# Side-chain edits in a minibinder against a Streptomyces acyl carrier protein

Target, a Streptomyces acyl carrier protein: MTKGQPGGSSGRAAGEEQGTMAGAVYEKLVKILDETFGVEVEMIRAEATLSALELDSLAVAELAAMVQDEFGIKMSSADVGKGSTLAEVAAVIDAKMMSVAVAGS

Starting design, a 75-residue minibinder: SNYNFELFNPKLLKQIGIVRSLLLERFSEEFANIAFDEFMEEMEEAESDEEAERIYEDWYRRLPAIKRRQWLRRN

Here is the predicted structure of the unmutated complex.
């Protein structure tokens, strides 16, 4: 009898996790933190807060200004602060870029 | 936003005003005010006029130079 033992179902996409944490916005934030703020690369992680990376309020204001210029969006103090994680900042930037694109249509 | 300005001699008061002006020129009011609050906390916690002047110098060095602002106004 037989039958039917399908082997090899294939299935799946083994390399698929393009993680949202590694998105293009996040990568640009990492570069800014490394190159402009001198944060050691091994300390830069999605769940790290800006204060854990030793950014004070002046550094956060500077980061917000650079983000506005880099991504063409507007940042308010509700969008980024010392308690924000890098993942949260990246998500806010992404959301604002989507909103700007829609409003400009 | 309630700062204890009586802690500071006239030179330090002028330096505080310079930092506030540079912050407002470079950043939106929301971020400038948050940064200025942190600057004033550091200044109020300084244990001497010399420490307060070092705090001023650190913040001043990290902010845009006055020369660049003057050049932009002329051009």
């Amino acid at each position: 009898m037989t039958k039917g033992q399908p082997g090899g179902s294939s299935g799946r996409a083994a390399g698929e996790e393009q993680g949202t944490m590694a998105g293009a916005v996040y990568e640009k934030l990492v570069k800014i933190l490394d190159e402009t703020f001198g944060v050691e690369v091994e300390m830069i992680r999605a769940e790290a807060t800006l204060s854990a990376l030793e950014l004070d309020s002046l550094a956060v204001a500077e980061l917000a200004a650079m983000v506005q210029d880099e991504f063409g969006i507007k940042m308010s103090s509700a969008d980024v602060g010392k308690g924000s994680t890098l993942a949260e900042v990246a998500a806010v930037i992404d959301a604002k870029m989507m909103s700007v694109a829609v409003a400009g249509s | 936003s309630n700062y204890n300005f009586e802690l500071f001699n006239p030179k330090l008061l002028k330096q505080i005003g310079i930092v506030r002006s540079l912050l407002l020129e470079r950043f939106s009011e929301e971020f400038a005010n948050i940064a200025f609050d942190e600057f004033m906390e550091e200044m109020e916690e300084a244990e001497s006029d010399e420490e307060a002047e070092r705090i001023y110098e650190d913040w001043y060095r990290r902010l845009p130079a006055i020369k660049r602002r003057q050049w932009l106004r002329r051009n």

The site centres on the target's helical stretch from Ser57 to Asp69, together with Asp56, the segment from Met75 to Ser77, Val80 and Lys82. It mixes nonpolar side chains with serines and charged groups. All structures and binding outcomes here come from computational prediction, and none has been measured in an assay.

Each mutant is built on, and compared with, the best design so far, called the incumbent. Edited residues always belong to the binder.

## Glu42Arg and Trp71Tyr

Glu42, in helix 2, lies near the like-charged target Asp56, while Trp71, in helix 3, has no steady target contact. Replacing them with arginine and tyrosine is predicted to improve binding, and this mutant becomes the incumbent. Neither new residue makes a lasting contact. Relief of charge repulsion is a plausible reason, although the two edits cannot be separated.

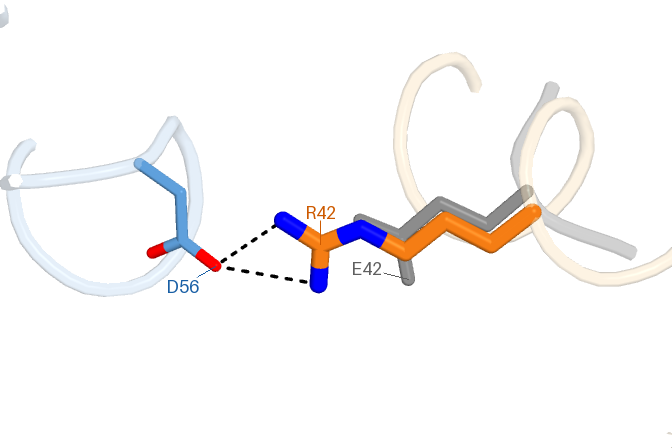
Glu42Arg beside target Asp56, with the old side chain gray, the new one orange and target residues blue. Here and below, any dashes link polar atoms that lie close in one sampled model; the text follows the consensus of the predictions, so the two can differ.

## Glu30Lys and Arg42Gln

Glu30, in helix 2, rests against target Ser76 and hydrogen-bonds to Ser77, including its backbone. Arg42 has no stable partner. The modelled interface deteriorates sharply in this mutant. Lys30 only grazes target Ser77, and Gln42 makes no steady contact. Lysine cannot accept hydrogen bonds as a carboxylate does, which probably contributes.

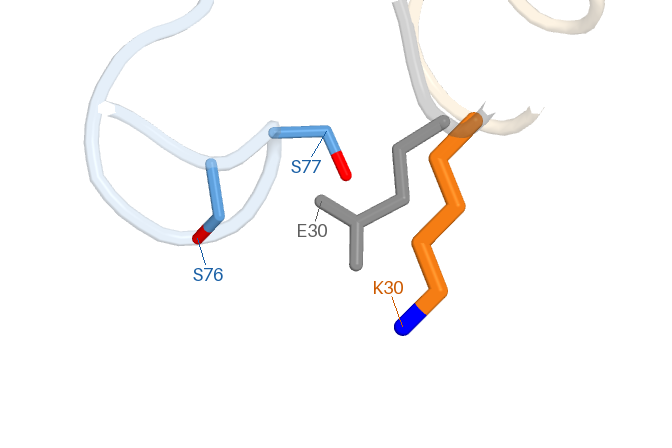
Glu30Lys with target Ser76 and Ser77.

## Arg26His and Arg62Tyr

Arg26, in helix 1, began in a salt bridge with target Glu62 but only brushes it in the incumbent. Arg62, in helix 3, forms a salt bridge with target Asp56 and lies against Leu58. The edits are predicted to impair binding greatly. His26 loses contact, and Tyr62 keeps only the packing on target Leu58, so the missing charge pair is a likely cause.

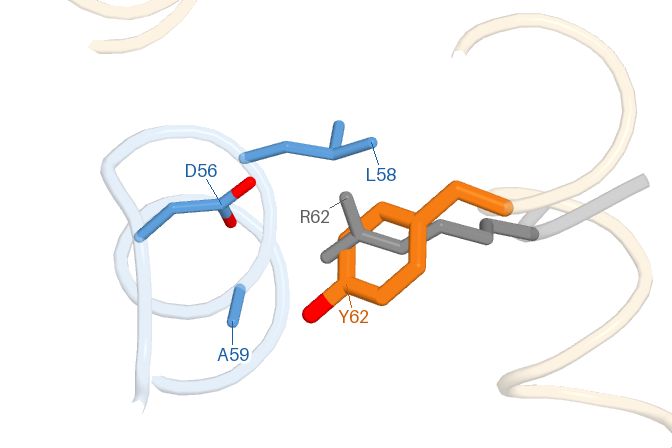
Arg62Tyr with target Asp56, Leu58 and Ala59.

## Ile34Asn and Ala35Ser

In helix 2, Ile34 lightly touches target Ser57 and Ser77, and Ala35 sits against Ser57. With both made polar, the modelled interface deteriorates. The contacts are essentially unchanged and do not explain the result, though both new residues generally favor a helix less than the old ones.

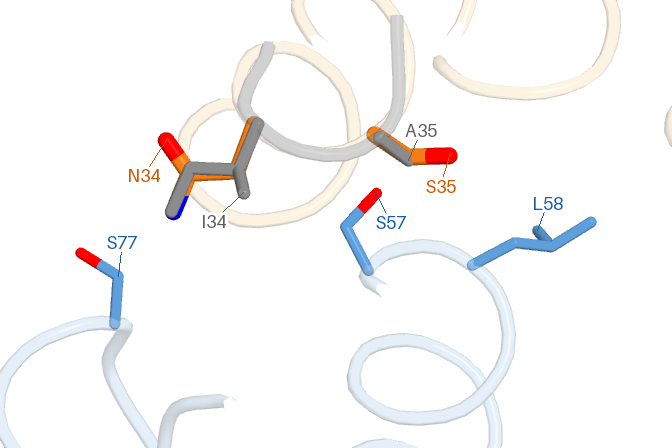
Ile34Asn and Ala35Ser with target Ser57, Leu58 and Ser77.

## Leu63Met and Ala65Leu

Both positions are in the binder's helix 3, where Leu63 meets target Leu58 and Ala65 has no steady contact. Predicted binding is about the same, and the incumbent stays. Met63 has only a marginal contact with target Leu58, and Leu65 gains none. Position 63 appears to tolerate another nonpolar side chain.

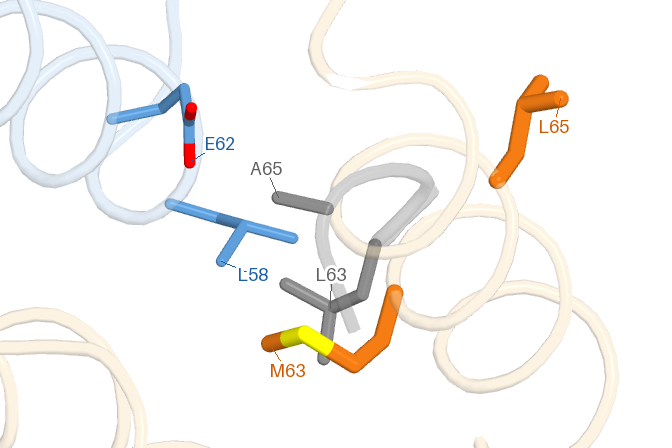
Leu63Met and Ala65Leu with target Leu58 and Glu62.

## Glu38His and Arg42His

Glu38, in helix 2, packs against target Ser57, hydrogen-bonds to it at both side chain and backbone, and forms a salt bridge with Lys82, despite lying near the acidic Asp56. Arg42 has no steady contact. The double histidine mutant is predicted to impair binding severely. His38 contacts target Asp56 and Ser57 and keeps a hydrogen bond to the latter, but the backbone bond and salt bridge disappear. These apparently outweigh any relief from repulsion.

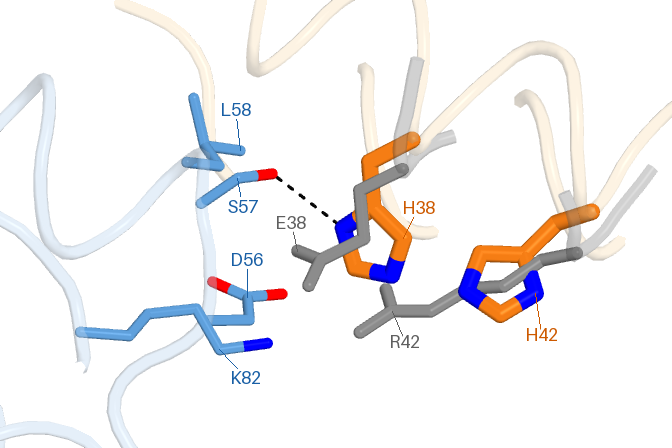
Glu38His and Arg42His with target Asp56, Ser57, Leu58 and Lys82.

## Ala35Ile and Glu38Phe

Ala35 and Glu38 both sit against target Ser57, and Glu38 also pairs with Lys82. The modelled interface deteriorates greatly, and the binder adopts a different pose. Ile35 now meets target Ala61, Glu62 and Ala65, while Phe38 covers the patch from Ala61 and Ala64 to Val80 that binder Phe31 occupies in the incumbent. The new packing seems a poor substitute for the original polar anchor.

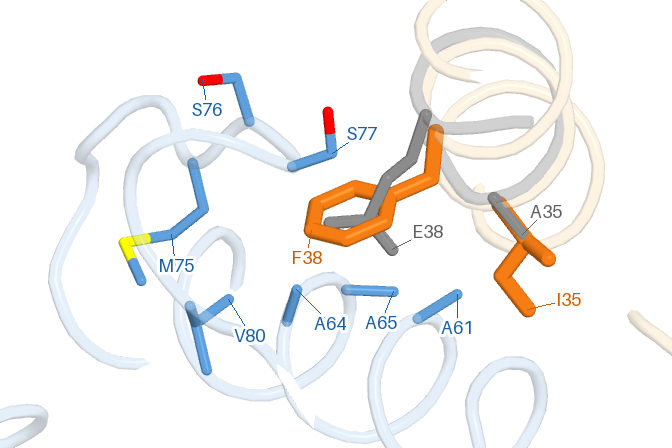
Ala35Ile and Glu38Phe, with the old binder laid onto the new pose, near target Ala61, Ala64, Ala65, Met75, Ser76, Ser77 and Val80.

## Phe27Leu and Arg68Tyr

Phe27, in the loop before helix 2, lies across target Leu58, Ala61, Glu62 and Ala65. Arg68, in helix 3, has no lasting contact. This pair is predicted to impair binding. Leu27 retains only target Ala61, and Tyr68 just reaches target Ala65. Leucine is probably too small to cover the helical surface as the ring does.

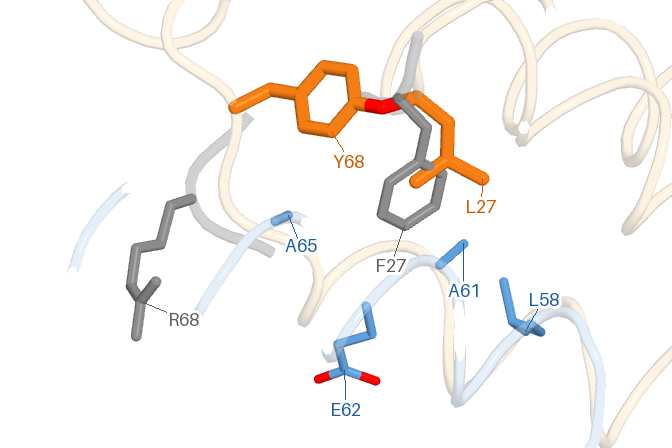
Phe27Leu and Arg68Tyr with target Leu58, Ala61, Glu62 and Ala65.

## Phe27Trp and Ala35Val

These edits enlarge Phe27, which spans the target helix from Leu58 to Ala65, and Ala35, which abuts target Ser57. The modelled interface deteriorates substantially. Trp27 gains a hydrogen bond to the backbone of target Ala61 but loses Ala65, and Val35 adds a contact with Leu58. Binder Phe31 also loses target Met75, suggesting that the extra bulk disturbs neighboring packing.

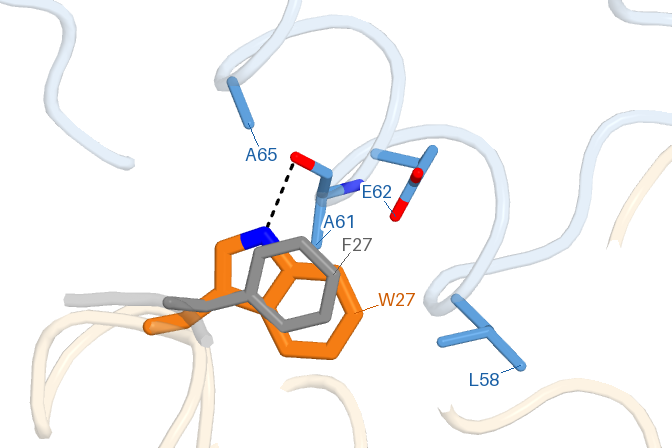
Phe27Trp with target Leu58, Ala61, Glu62 and Ala65.

## Glu30Leu and Phe31Ser

Glu30 hydrogen-bonds to target Ser77. Next to it in helix 2, Phe31 nestles among target Ala61, Ala64, Met75, Ser76, Ser77 and Val80. Together the edits are predicted to impair binding drastically, and the model cannot place the binder reliably. New contacts therefore cannot be read, but removing both a hydrogen-bond acceptor and a well-enclosed ring is the likely reason.

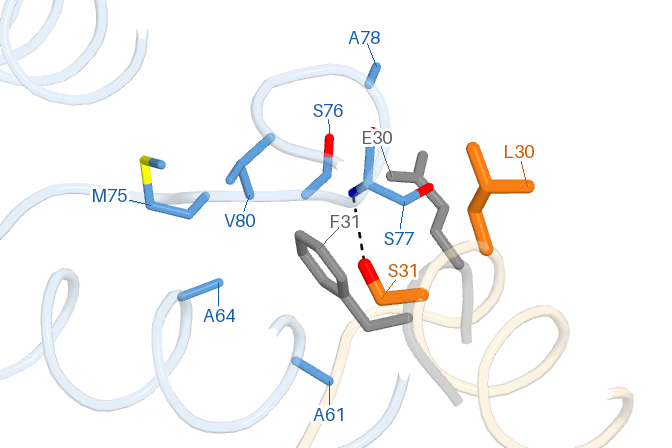
Glu30Leu and Phe31Ser with target Ala61, Ala64, Met75, Ser76, Ser77, Ala78 and Val80.

## Gln15His and Phe27Leu

Gln15, in helix 1, makes no steady contact, whereas Phe27 covers target Leu58, Ala61, Glu62 and Ala65. Here the modelled interface deteriorates sharply. Leu27 again keeps only target Ala61, and His15 has no partner. Both leucine mutants point to the value of the ring, but the contacts do not explain why this one fares worse.

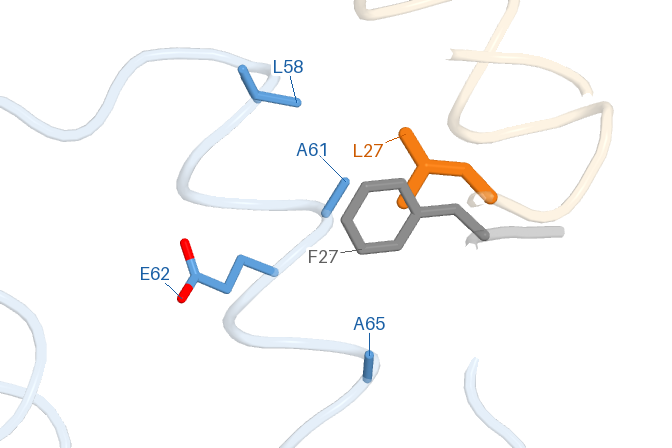
Phe27Leu with target Leu58, Ala61, Glu62 and Ala65.

## Leu23Phe and Phe27Tyr

Leu23, in helix 1, skims target Leu58, at one end of the surface beneath Phe27. The modelled interface holds about level, so the incumbent is retained. Tyr27 preserves the phenylalanine's contacts and adds a hydrogen bond to target Glu62. Binder Phe23 and Ala35 now pack against target Leu58. A six-membered ring seems to suit position 27, though the added contacts bring no clear predicted gain.

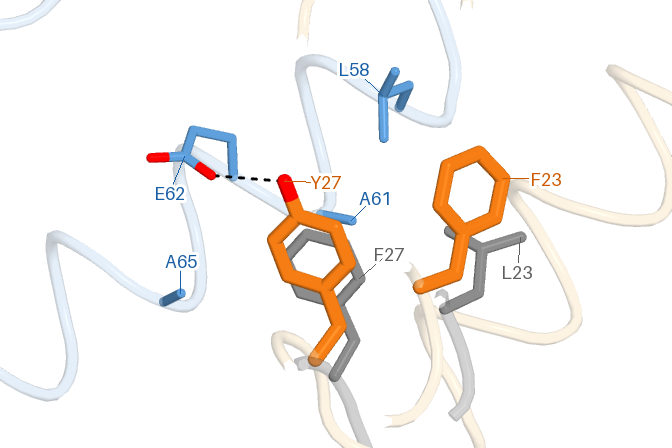
Leu23Phe and Phe27Tyr with target Leu58, Ala61, Glu62 and Ala65.

## Glu38Ser and Ala65His

Glu38 links target Ser57 and Lys82, while binder Ala65 has no stable contact. The mutant is predicted to impair binding, and its pose shifts. Ser38 keeps only a faint contact with target Ser57, and His65 makes none. Short and uncharged, serine presumably cannot sustain the glutamate's network.

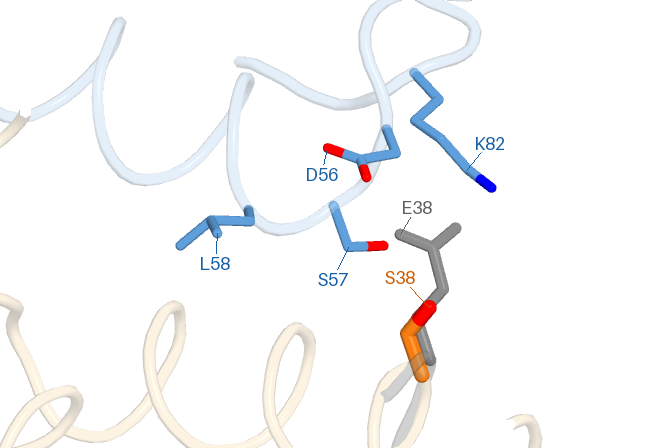
Glu38Ser with target Asp56, Ser57, Leu58 and Lys82.

## Arg26Gly and Glu30Asp

Arg26 lightly contacts target Glu62, and Glu30 rests on target Ser76 while bonding to Ser77. With these edits the modelled interface deteriorates. Asp30 preserves the hydrogen bonds but packs against target Ser77 instead of Ser76, and Gly26 has no contact. Either the shorter acid or glycine's tendency to loosen a helix could be responsible.

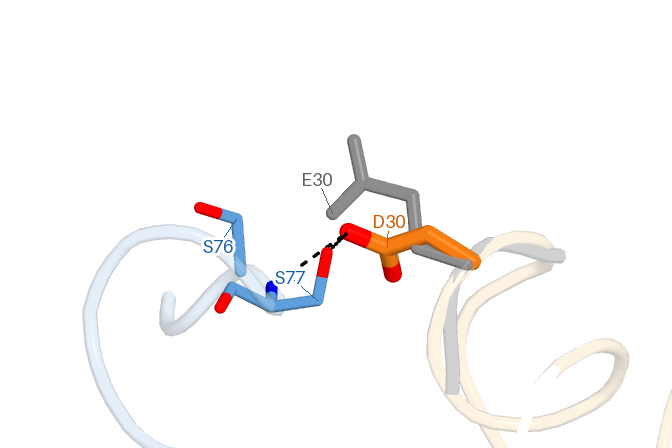
Glu30Asp with target Ser76 and Ser77.

## Phe31Tyr and Ile34Glu

Phe31 fills the patch bounded by target Ala61, Ala64, Met75 to Ser77 and Val80, and Ile34 grazes target Ser57 and Ser77. The edits are predicted to impair binding heavily. Tyr31 hydrogen-bonds to the backbone of target Ser76 and Val80 and packs on Val60 in place of Val80, while Glu34 bonds to Ser77. The new bonds may not repay the cost of drawing polar groups out of water.

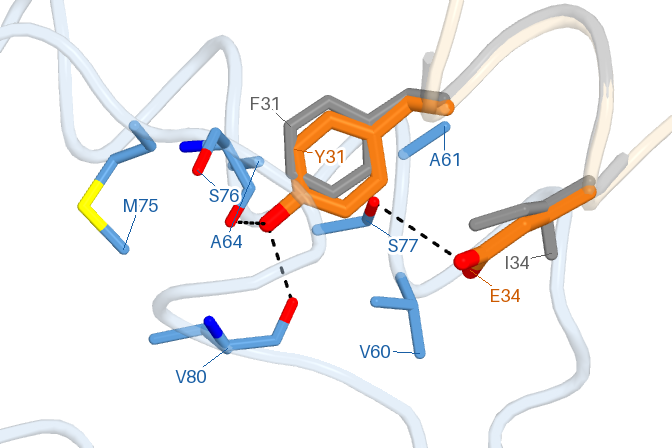
Phe31Tyr and Ile34Glu with target Val60, Ala61, Ala64, Met75, Ser76, Ser77 and Val80.

## Glu38Leu and Leu63Lys

Glu38 engages target Ser57 and Lys82, and Leu63 lies against target Leu58. The modelled interface deteriorates severely, leaving no dependable binding pose. One edit removes the polar anchor and the other puts a charge at a nonpolar contact, so either could account for the loss.

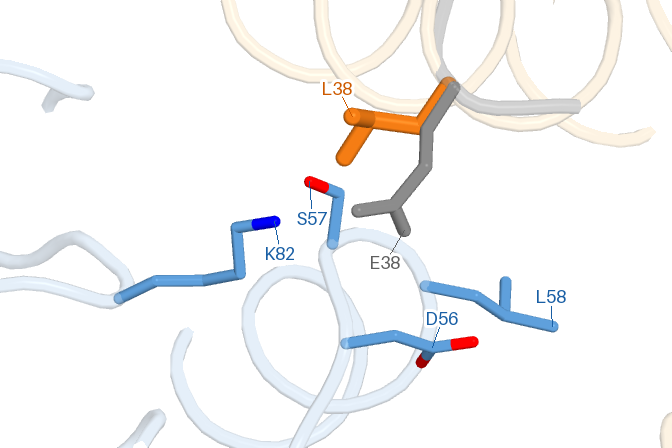
Glu38Leu, with the mutant laid onto the incumbent's pose, near target Asp56, Ser57, Leu58 and Lys82.

## Pro64Leu and Asn75Gln

Neither Pro64, in helix 3, nor Asn75, at the binder's C-terminus, has a steady target contact. Changing them is predicted to improve binding, and the mutant becomes the incumbent. The new residues also lack contacts, but binder Arg73 now packs against target Met66, and Arg73 and Arg74 both form salt bridges with target Asp69. Removing the proline may let helix 3 bring these arginines into reach, although that edit is not tested alone.

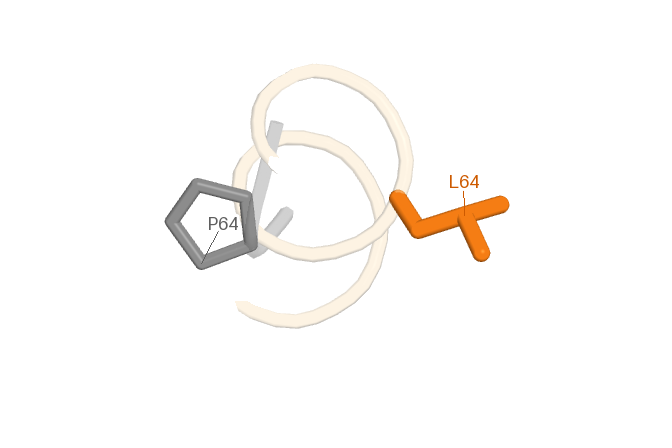
Pro64Leu, with the old binder laid onto the new pose and no target residue close enough to draw.

## Phe27Arg and Glu30Ser

Phe27 covers the target helix around Ala61, and Glu30 contacts target Ser76 and Ser77. The modelled interface deteriorates greatly. Arg27 scarcely reaches target Ala61, and Ser30 keeps a hydrogen bond to Ser77 but not to its backbone. Binder Arg69 and Arg73 also lose their packing on target Thr36 and Met66, respectively, so weakening the central contacts appears to unsettle helix 3.

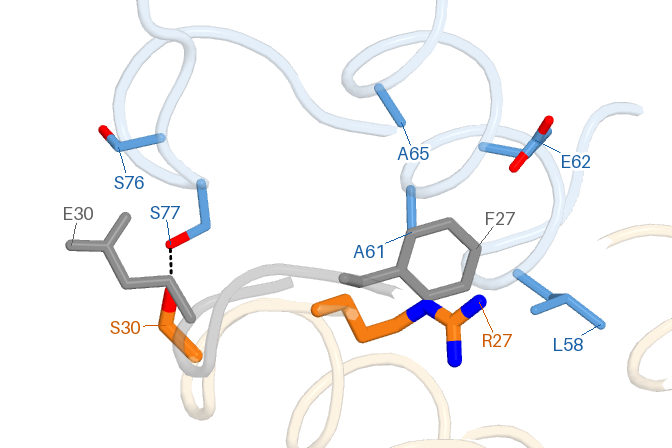
Phe27Arg and Glu30Ser with target Leu58, Ala61, Glu62, Ala65, Ser76 and Ser77.

## Ile34Met and Ala35Pro

Ile34 brushes target Ser57 and Ser77, and Ala35 rests on Ser57. This mutant is predicted to impair binding by a wide margin. Met34 adds faint contacts with target Val60 and Ala61, and Pro35 adds packing on Leu58 and Ala61. Proline cannot donate a backbone hydrogen bond and may distort helix 2, which carries Glu30, Phe31 and Glu38.

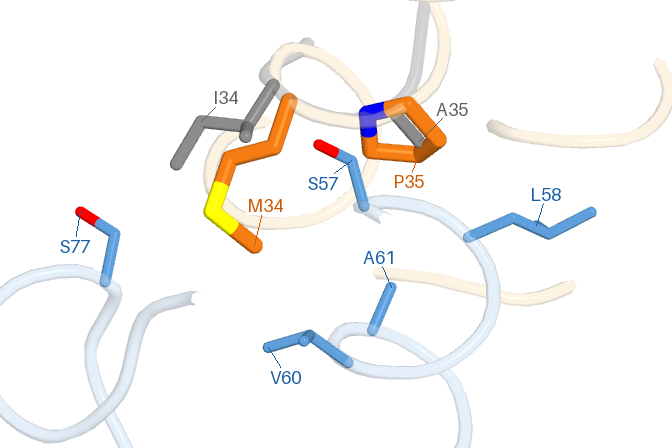
Ile34Met and Ala35Pro with target Ser57, Leu58, Val60, Ala61 and Ser77.

## The final design and the target's preferences

The best design carries Glu42Arg, Pro64Leu, Trp71Tyr and Asn75Gln. Its interface is modelled with confidence, and its predicted binding is far better than that of the start, although none of the new side chains steadily contacts the target.

Final design: SNYNFELFNPKLLKQIGIVRSLLLERFSEEFANIAFDEFMERMEEAESDEEAERIYEDWYRRLLAIKRRQYLRRQ

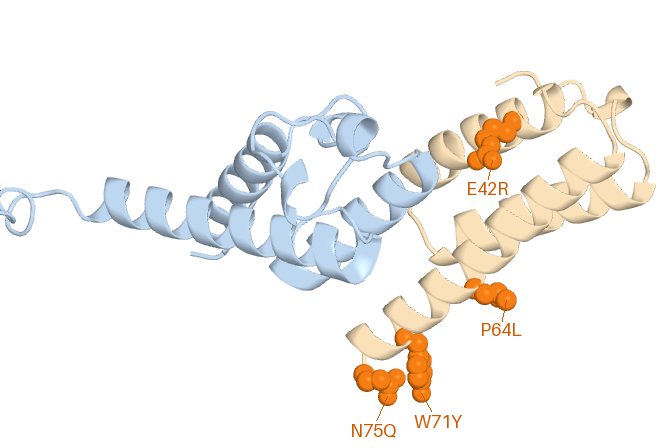
The final complex, with the target pale blue, the binder pale orange and side chains that differ from the start as orange spheres.

Because the edits come in pairs, preferences at single positions remain inferences. The predictions favor two aromatic anchors on the binder: phenylalanine, or possibly tyrosine, at 27 across the target helix, and phenylalanine at 31 in the patch by target Met75 and Val80. They favor glutamate at 30 for target Ser77, glutamate at 38 for Ser57 and Lys82, and arginine at 62 for Asp56. Between the glutamates, isoleucine at 34 and a small alanine at 35 fare best.

Binder Trp59, Leu63 and Ile66 supply nonpolar packing around target Leu58. Further along helix 3, Arg69 pairs with target Glu62, and Arg73 and Arg74 pair with Asp69, so positive charge suits this acidic flank.

The predictions disfavor an acid at binder position 42, proline at 35 or 64, a nonaromatic or oversized residue at 27, and any tested replacement of Phe31, Glu30 or Glu38. Extra contacts alone do not ensure better predicted binding, and the designs that fare best leave the central anchors intact.